Antibody substitutions against a Bacteroides RelE/StbE family toxin

The site on this RelE/StbE family addiction module toxin from Bacteroides posed a mixed chemical problem. Its helices and an adjoining strand set acidic, basic and hydrophobic side chains close together, so an antibody had to cover nonpolar surface while compensating the charged groups it shielded from water. Every structure and effect on binding described here was a computational prediction, and none was measured.

Target sequence: MKLKWLPIATIHADNCYEFLAQKDKKDALSIYRKMTEGAAFLAKNPYGGPLESSLEDQVEVYRSLVVHNYKLIYRVLEETQTVEIAAVWDVRRNPQTLSV

Starting antibody Fv: VH: QVQLVESGGGVVRPGRSLRLSCAASGFKVSNRNMNWVRQAPGKGLEWVAYINFFDGDTYYRDSVKGRFTISRDDSKNTLYLQMNSLRTEDTAVYYCARMLFLPVSPTYQLQTIDVWGLGTTVTVSS VL: DIVMTQSPLSLSVTPGEPASISCRSSQSLLNSDGINLLDWYLQKPGHSPQLLIYLADNRFSGVPDRFSGSGSGTEYTLKISRVEAEDVGVYYCMQTLQTSLTFGQGTKLEIK

The two are predicted to dock like this:
Amino acid sequence: MKLKWLPIATIHADNCYEFLAQKDKKDALSIYRKMTEGAAFLAKNPYGGPLESSLEDQVEVYRSLVVHNYKLIYRVLEETQTVEIAAVWDVRRNPQTLSV
Amino acid sequence: QVQLVESGGGVVRPGRSLRLSCAASGFKVSNRNMNWVRQAPGKGLEWVAYINFFDGDTYYRDSVKGRFTISRDDSKNTLYLQMNSLRTEDTAVYYCARMLFLPVSPTYQLQTIDVWGLGTTVTVSS
Amino acid sequence: DIVMTQSPLSLSVTPGEPASISCRSSQSLLNSDGINLLDWYLQKPGHSPQLLIYLADNRFSGVPDRFSGSGSGTEYTLKISRVEAEDVGVYYCMQTLQTSLTFGQGTKLEIK
Repeated sequence: MKLKWLPIATIHADNCYEFLAQKDKKDALSIYRKMTEGAAFLAKNPYGGPLESSLEDQVEVYRSLVVHNYKLIYRVLEETQTVEIAAVWDVRRNPQTLSV
Repeated sequence: QVQLVESGGGVVRPGRSLRLSCAASGFKVSNRNMNWVRQAPGKGLEWVAYINFFDGDTYYRDSVKGRFTISRDDSKNTLYLQMNSLRTEDTAVYYCARMLFLPVSPTYQLQTIDVWGLGTTVTVSS
Repeated sequence: DIVMTQSPLSLSVTPGEPASISCRSSQSLLNSDGINLLDWYLQKPGHSPQLLIYLADNRFSGVPDRFSGSGSGTEYTLKISRVEAEDVGVYYCMQTLQTSLTFGQGTKLEIK
């Protein structure tokens, strides 16, 4: 499928990079690359991530993939054959604060 | 809050030097590819210089090579542009600009300019 | 250097009407991943430029949905579906295929 990052998810990923780079920019780049590889994996395996239980009250069906300490929050748009990355979320945060 | 504030502009005669500063807040300049971009009065945008965040390699437009030097001071979180042998055609507003990493390619580290500074004016005249 | 050519260079639009700005590059901006390395900026009067669209068709966070980008290879378009007063300024396309970034000449948008 095609891969699309929502602009807000791009900002989430960049914020993750900046936070990690405060300690070590090489490790931050490695984790950032794993995020991009994870998203590319989902484009080839759209249902590879489980349903995201913290968003089950949404009209749209959200799934997630864990990469390091972060979730890629995504959905599959069958009409356009697109995997859409909607958020990047730190798994250590209260899941009830996640919004899409 | 990400912000870029340039300073050090002024009015100088041809052949003189100026050093521009760009103070950053909300991020570390050492973690980002950074640019200087200029705009002559009533004209469009023109890229001037680039510094790679990882290896520190520098790149310049041909018209400023050998005269201008981009650098940074990580302890002051500040980007610099040293401008030597100034010419009247260097008259412009100078912006520093931050690159945002885009997570759309596993092969390339794609980027865009997401934050521009406020600008500082350099006037080179006799 | 990659030459970026915008048209028109000036545009006068009645509020609520659409606007369209073209950008042509001297060589393809499509990379080997099939991604178009073209961005759009707005510079409002008296302000620094601001990002509108990145990678041809991605609206930056906080940009109204009346802005859209399209195109591939050497030809790109920015569209405003319904022009508003705050859209006044100079629009620039920019290529990021090379480290030596290059901009179009700018398109000045005015309200009739």

Antibody residues carry H: for the heavy chain or L: for the light chain, and target residues have no prefix. Numbering runs sequentially along each chain, without an antibody numbering scheme. Each mutant was compared with the parent, meaning the best design up to that point.

H:R32M replaced a CDR-H1 arginine that formed salt bridges with D14 and E18 and lay against Y17. All told, the mutant was predicted to bind far more weakly, and the parent was kept. It could not be placed reliably on the target, so its contacts were unknown. Methionine is long but uncharged, and probably left both carboxylates without their partner.

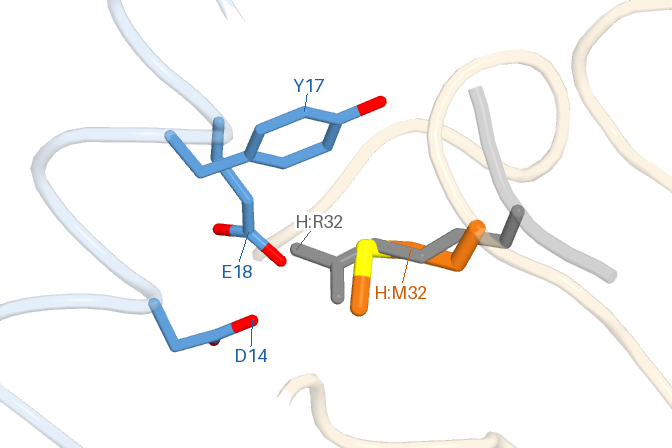
H:R32M is shown with D14, Y17 and E18, with the old side chain gray, the new one orange and target residues blue. These views use one predicted model apiece and draw its polar contacts as dashes; the description keeps to bonds found in a majority of the models.

H:Y108E changed a CDR-H3 tyrosine that had no consistent contact with the target. The computed outcome was a more stable complex, and this mutant became the parent. The glutamate found no steady partner either, although nearby H:P106 now rested against T36. A shift in the loop may have helped, but direct contacts did not explain the gain.

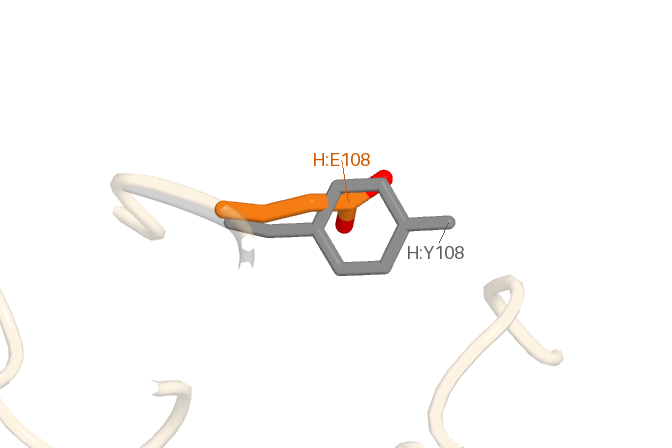
H:Y108E is shown with no target residue close enough to draw.

H:L102V shortened a CDR-H3 leucine whose backbone hydrogen-bonded to the target's Y32. With valine in place, the target was predicted to be engaged about as well as by the parent, which was retained. The backbone bond survived and valine touched T10, while H:P106 lost T36. A contact made through the main chain could plausibly tolerate this exchange of aliphatic side chains.

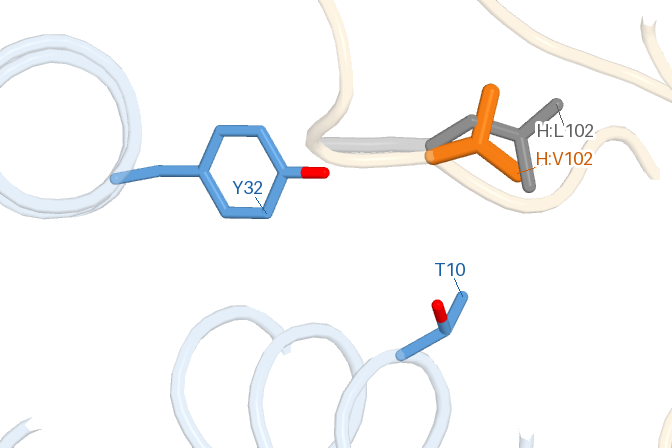
H:L102V is shown with target residues T10 and Y32.

H:V104A trimmed a CDR-H3 valine that only grazed W5 and T36. The model suggested enhanced recognition, and the substitution joined H:Y108E in the parent. Alanine still brushed W5, and L:N58 gained a hydrogen bond to K4, while packing of H:P103 on Y32 and H:P106 on T36 was lost. The smaller side chain may have let the antibody settle differently against the strand.

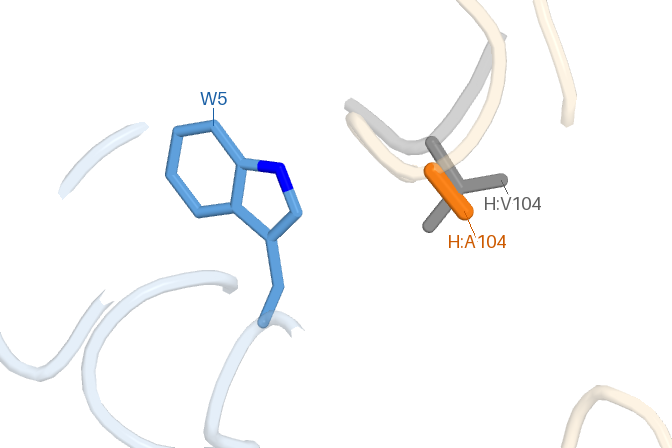
H:V104A is shown with target residue W5.

L:Y54D replaced a framework tyrosine in marginal contact with P7 and T10. In the calculation it appeared neutral, and it was not carried forward. Aspartate made no persistent contact, suggesting that the ring had contributed little.

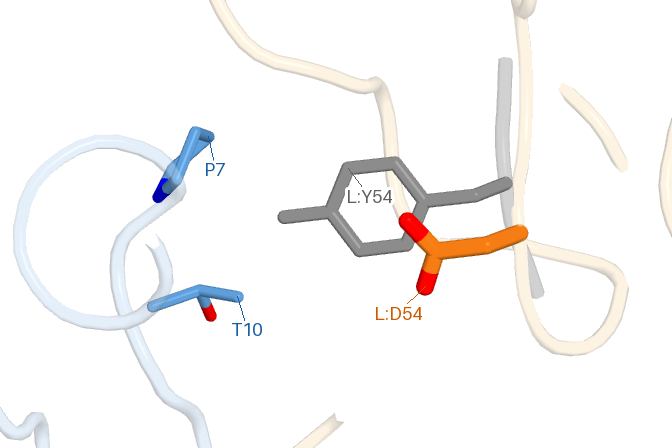
L:Y54D is shown with target residues P7 and T10.

L:N58V removed the CDR-L2 asparagine that hydrogen-bonded to K4. Overall, predicted binding was about the same, and asparagine stayed. Valine packed against P7 instead. Either the nonpolar contact offset the lost bond or that bond was worth little, as is common where water competes for polar groups.

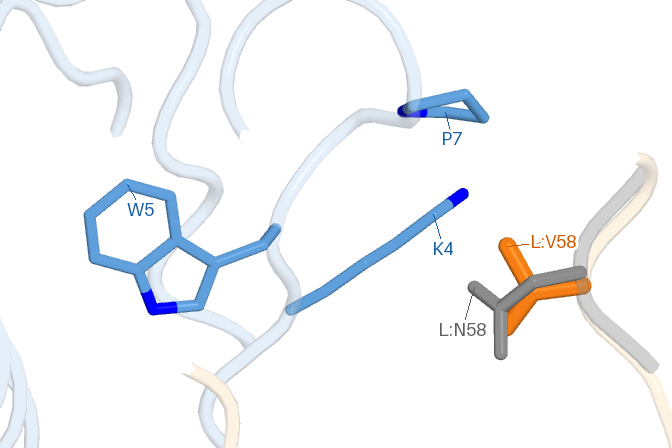
L:N58V is shown with target residues K4, W5 and P7.

H:R32K put another basic residue in place of the arginine that bridged D14 and E18 and leaned on Y17. The modelled result was a greatly destabilized complex, so the parent stood. Lysine paired with D14 alone. H:F27 lost its packing on E18 and H:F101 its backbone bond to D14, although H:N31, H:F53 and H:F54 gained packing. Charge alone seemed insufficient, probably because lysine's compact ammonium group could not span both acids as arginine's broad guanidinium did.

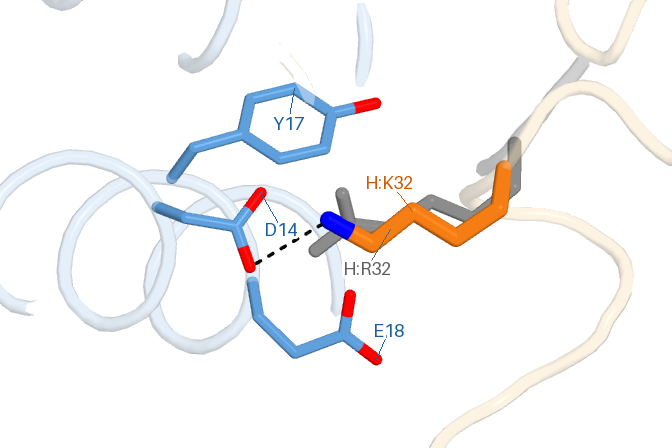
H:R32K is shown with target residues D14, Y17 and E18.

H:L100Y altered a CDR-H3 leucine nestled against I11 and D14. With tyrosine there, predicted engagement was worse than the parent's, and leucine was kept. Tyrosine packed on T10 and D14 and hydrogen-bonded to T10 and to the backbone of T10 and I11. However, the bonds from H:F101 to D14 and L:N58 to K4 disappeared, so accommodating the ring probably cost more than its new bonds returned.

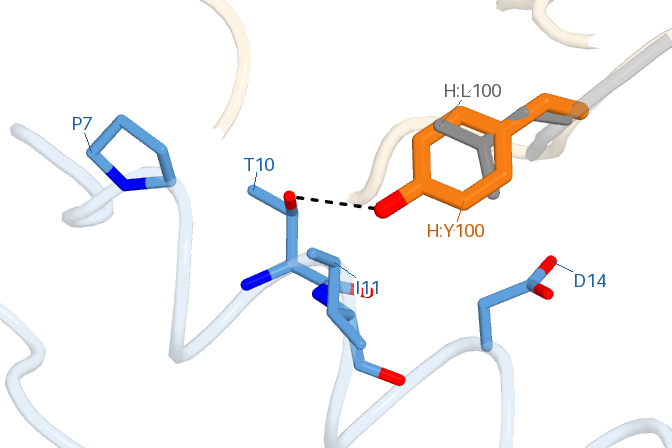
H:L100Y is shown with target residues P7, T10, I11 and D14.

H:P103N replaced a CDR-H3 proline that sat against W5 and T10 and bonded to W5 through its backbone. The model indicated that this hindered recognition, and the mutant was set aside. Asparagine kept the W5 contacts, packed on Y32 and hydrogen-bonded to Y32 and T36, but lost T10. The added bonds may not have repaid the loss of proline's rigidity and nonpolar surface.

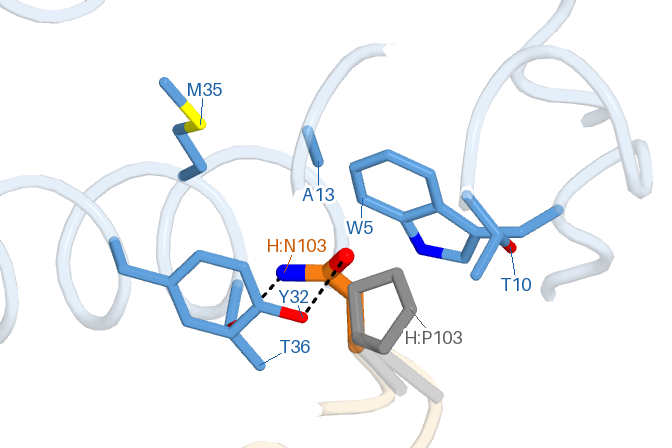
H:P103N is shown with target residues including W5, T10, Y32 and T36.

H:R32N substituted a short amide for the arginine contacting D14, Y17 and E18. In the prediction it appeared to compromise binding severely, and the parent remained. Asparagine hydrogen-bonded only to E18, while H:F27 and H:K28 lost their contacts with that residue and H:L100 left I11. It presumably lacked both the reach and the charge to hold the acidic pair.

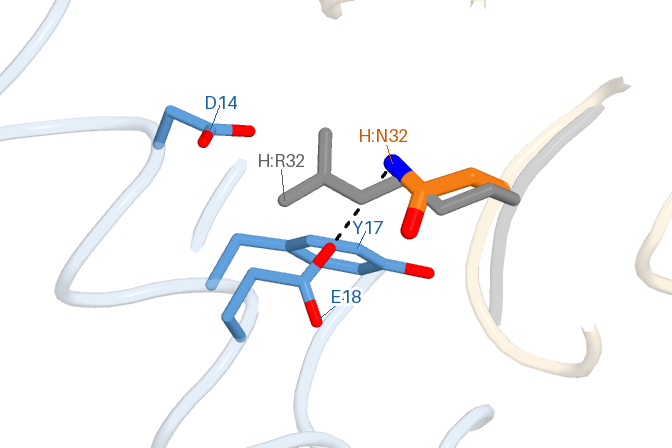
H:R32N is shown with target residues D14, Y17 and E18.

H:E108Y restored the starting tyrosine where the parent's glutamate now lightly touched R33. On balance, this mutant was predicted to bind more weakly, so glutamate stayed. Tyrosine again had no regular partner, though H:K28 gained packing on Q22. The preference for glutamate thus held with H:V104A present. Attraction to the basic R33 was a possible reason, but no salt bridge was seen.

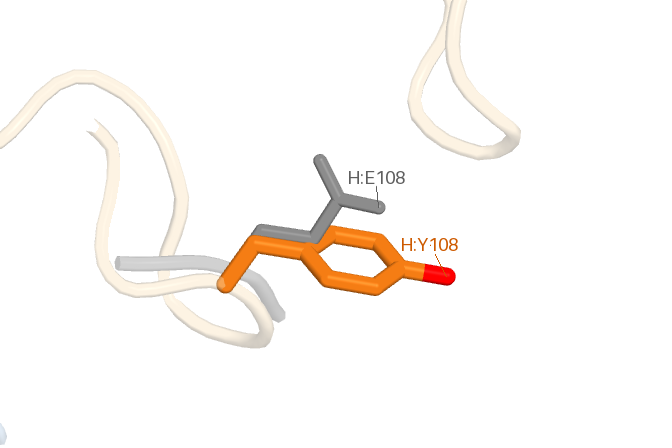
H:E108Y is shown with no target residue near enough to include.

H:R32Y placed an aromatic ring where arginine paired with D14 and E18 beside Y17. The computed outcome was a far less stable complex, and the parent was unchanged. Tyrosine hydrogen-bonded to both acids and packed against them and Y17, yet H:F27 lost E18, H:L100 lost I11 and H:F101 lost its bond to D14. Neutral hydrogen bonds apparently could not replace salt bridges, and the ring may have displaced its neighbours.

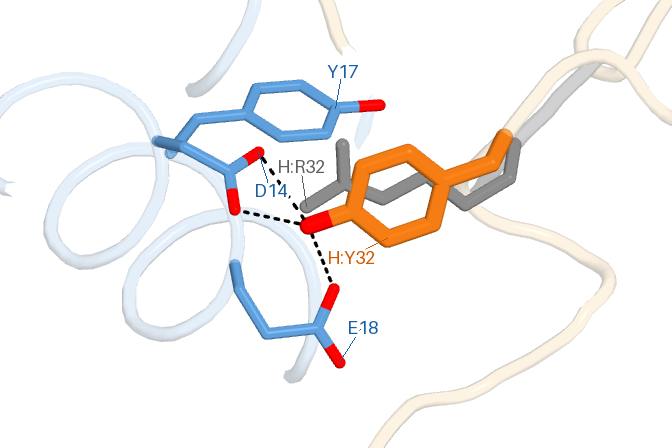
H:R32Y is shown with target residues D14, Y17 and E18.

H:L102E introduced an acid at the leucine whose backbone bonded to the target's Y32. With glutamate in place, modelled engagement was far worse, and leucine was retained. No dependable binding arrangement emerged, so contacts could not explain the result. Since valine had been tolerated, a likely cause was the cost of burying a negative charge near I11 and the acidic D14.

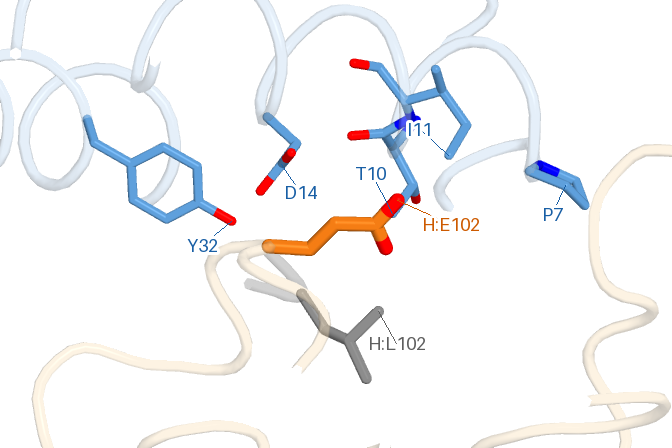
H:L102E is laid onto the earlier design's pose, with target residues P7, T10, I11, D14 and Y32.

H:F54D exchanged a CDR-H2 phenylalanine lying against K26 for aspartate. The model suggested improved recognition, and this mutant became the parent. Aspartate made only glancing contact with K26, so packing did not account for the gain. A negative charge may have suited the surroundings of K25 and K26 better than a hydrophobic ring, even without a salt bridge.

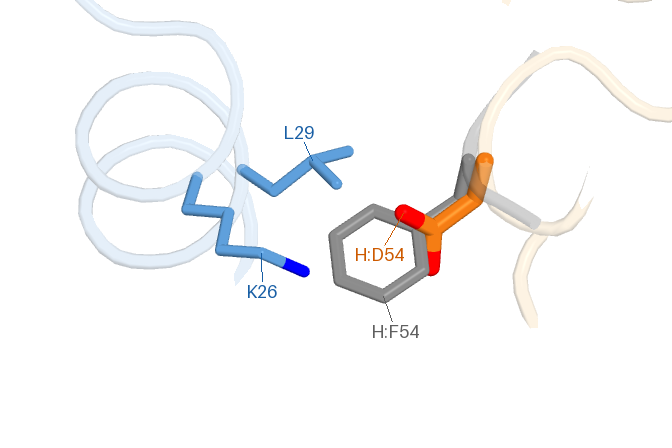
H:F54D is shown with target residues K26 and L29.

H:R32Y was then made in the parent carrying H:F54D, where arginine still bridged D14 and E18 and touched Y17. By the calculation, it appeared to compromise binding heavily and was not kept. Tyrosine hydrogen-bonded to both acids and packed on D14 and Y17, but the same H:F27, H:L100 and H:F101 contacts vanished as before. The change in CDR-H2 seemingly had not eased the need for a charged bridge.

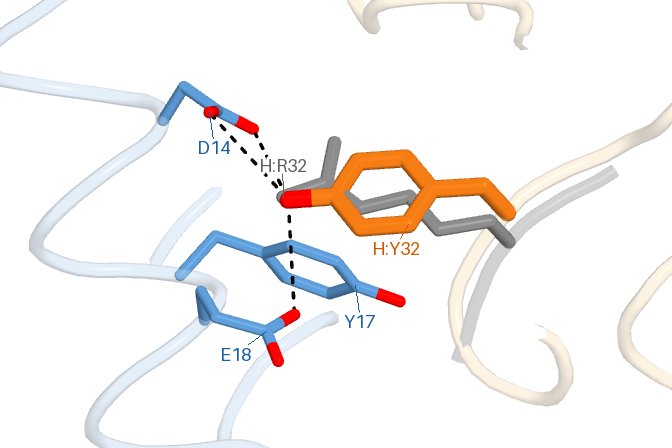
H:R32Y is shown beside target residues D14, Y17 and E18.

The best design overall carried H:F54D, H:V104A and H:Y108E. It was predicted to bind far better than the start, and its interface was modelled with confidence.

Final antibody Fv: VH: QVQLVESGGGVVRPGRSLRLSCAASGFKVSNRNMNWVRQAPGKGLEWVAYINFDDGDTYYRDSVKGRFTISRDDSKNTLYLQMNSLRTEDTAVYYCARMLFLPASPTEQLQTIDVWGLGTTVTVSS VL: DIVMTQSPLSLSVTPGEPASISCRSSQSLLNSDGINLLDWYLQKPGHSPQLLIYLADNRFSGVPDRFSGSGSGTEYTLKISRVEAEDVGVYYCMQTLQTSLTFGQGTKLEIK

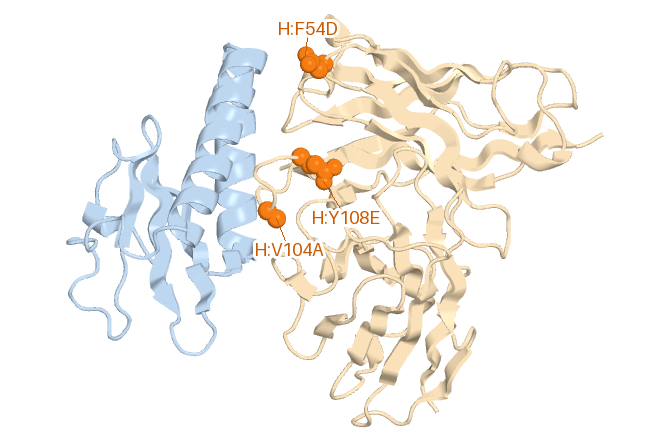
The whole final complex is shown with the target pale blue, the antibody pale orange and side chains that differ from the start as orange spheres.

Above all, the predictions favored arginine at H:32, spanning D14 and E18 and lying against Y17. Methionine, lysine, asparagine and tyrosine all fell far short. CDR-H3 carried much of the remaining interface, with leucine favored at H:100 against I11 and D14, an aliphatic residue at H:102, and proline at H:103 against W5. H:F101 and H:F53 also supplied packing and backbone bonds, but were never varied.

Around this core, the predictions favored a small side chain at H:104 and acidic ones at H:54 and H:108, near the target's K26 and R33, while L:54 and L:58 tolerated the substitutions tried. They argued against an acid at H:102, and against trading the fit of H:L100 or H:P103 for extra hydrogen bonds.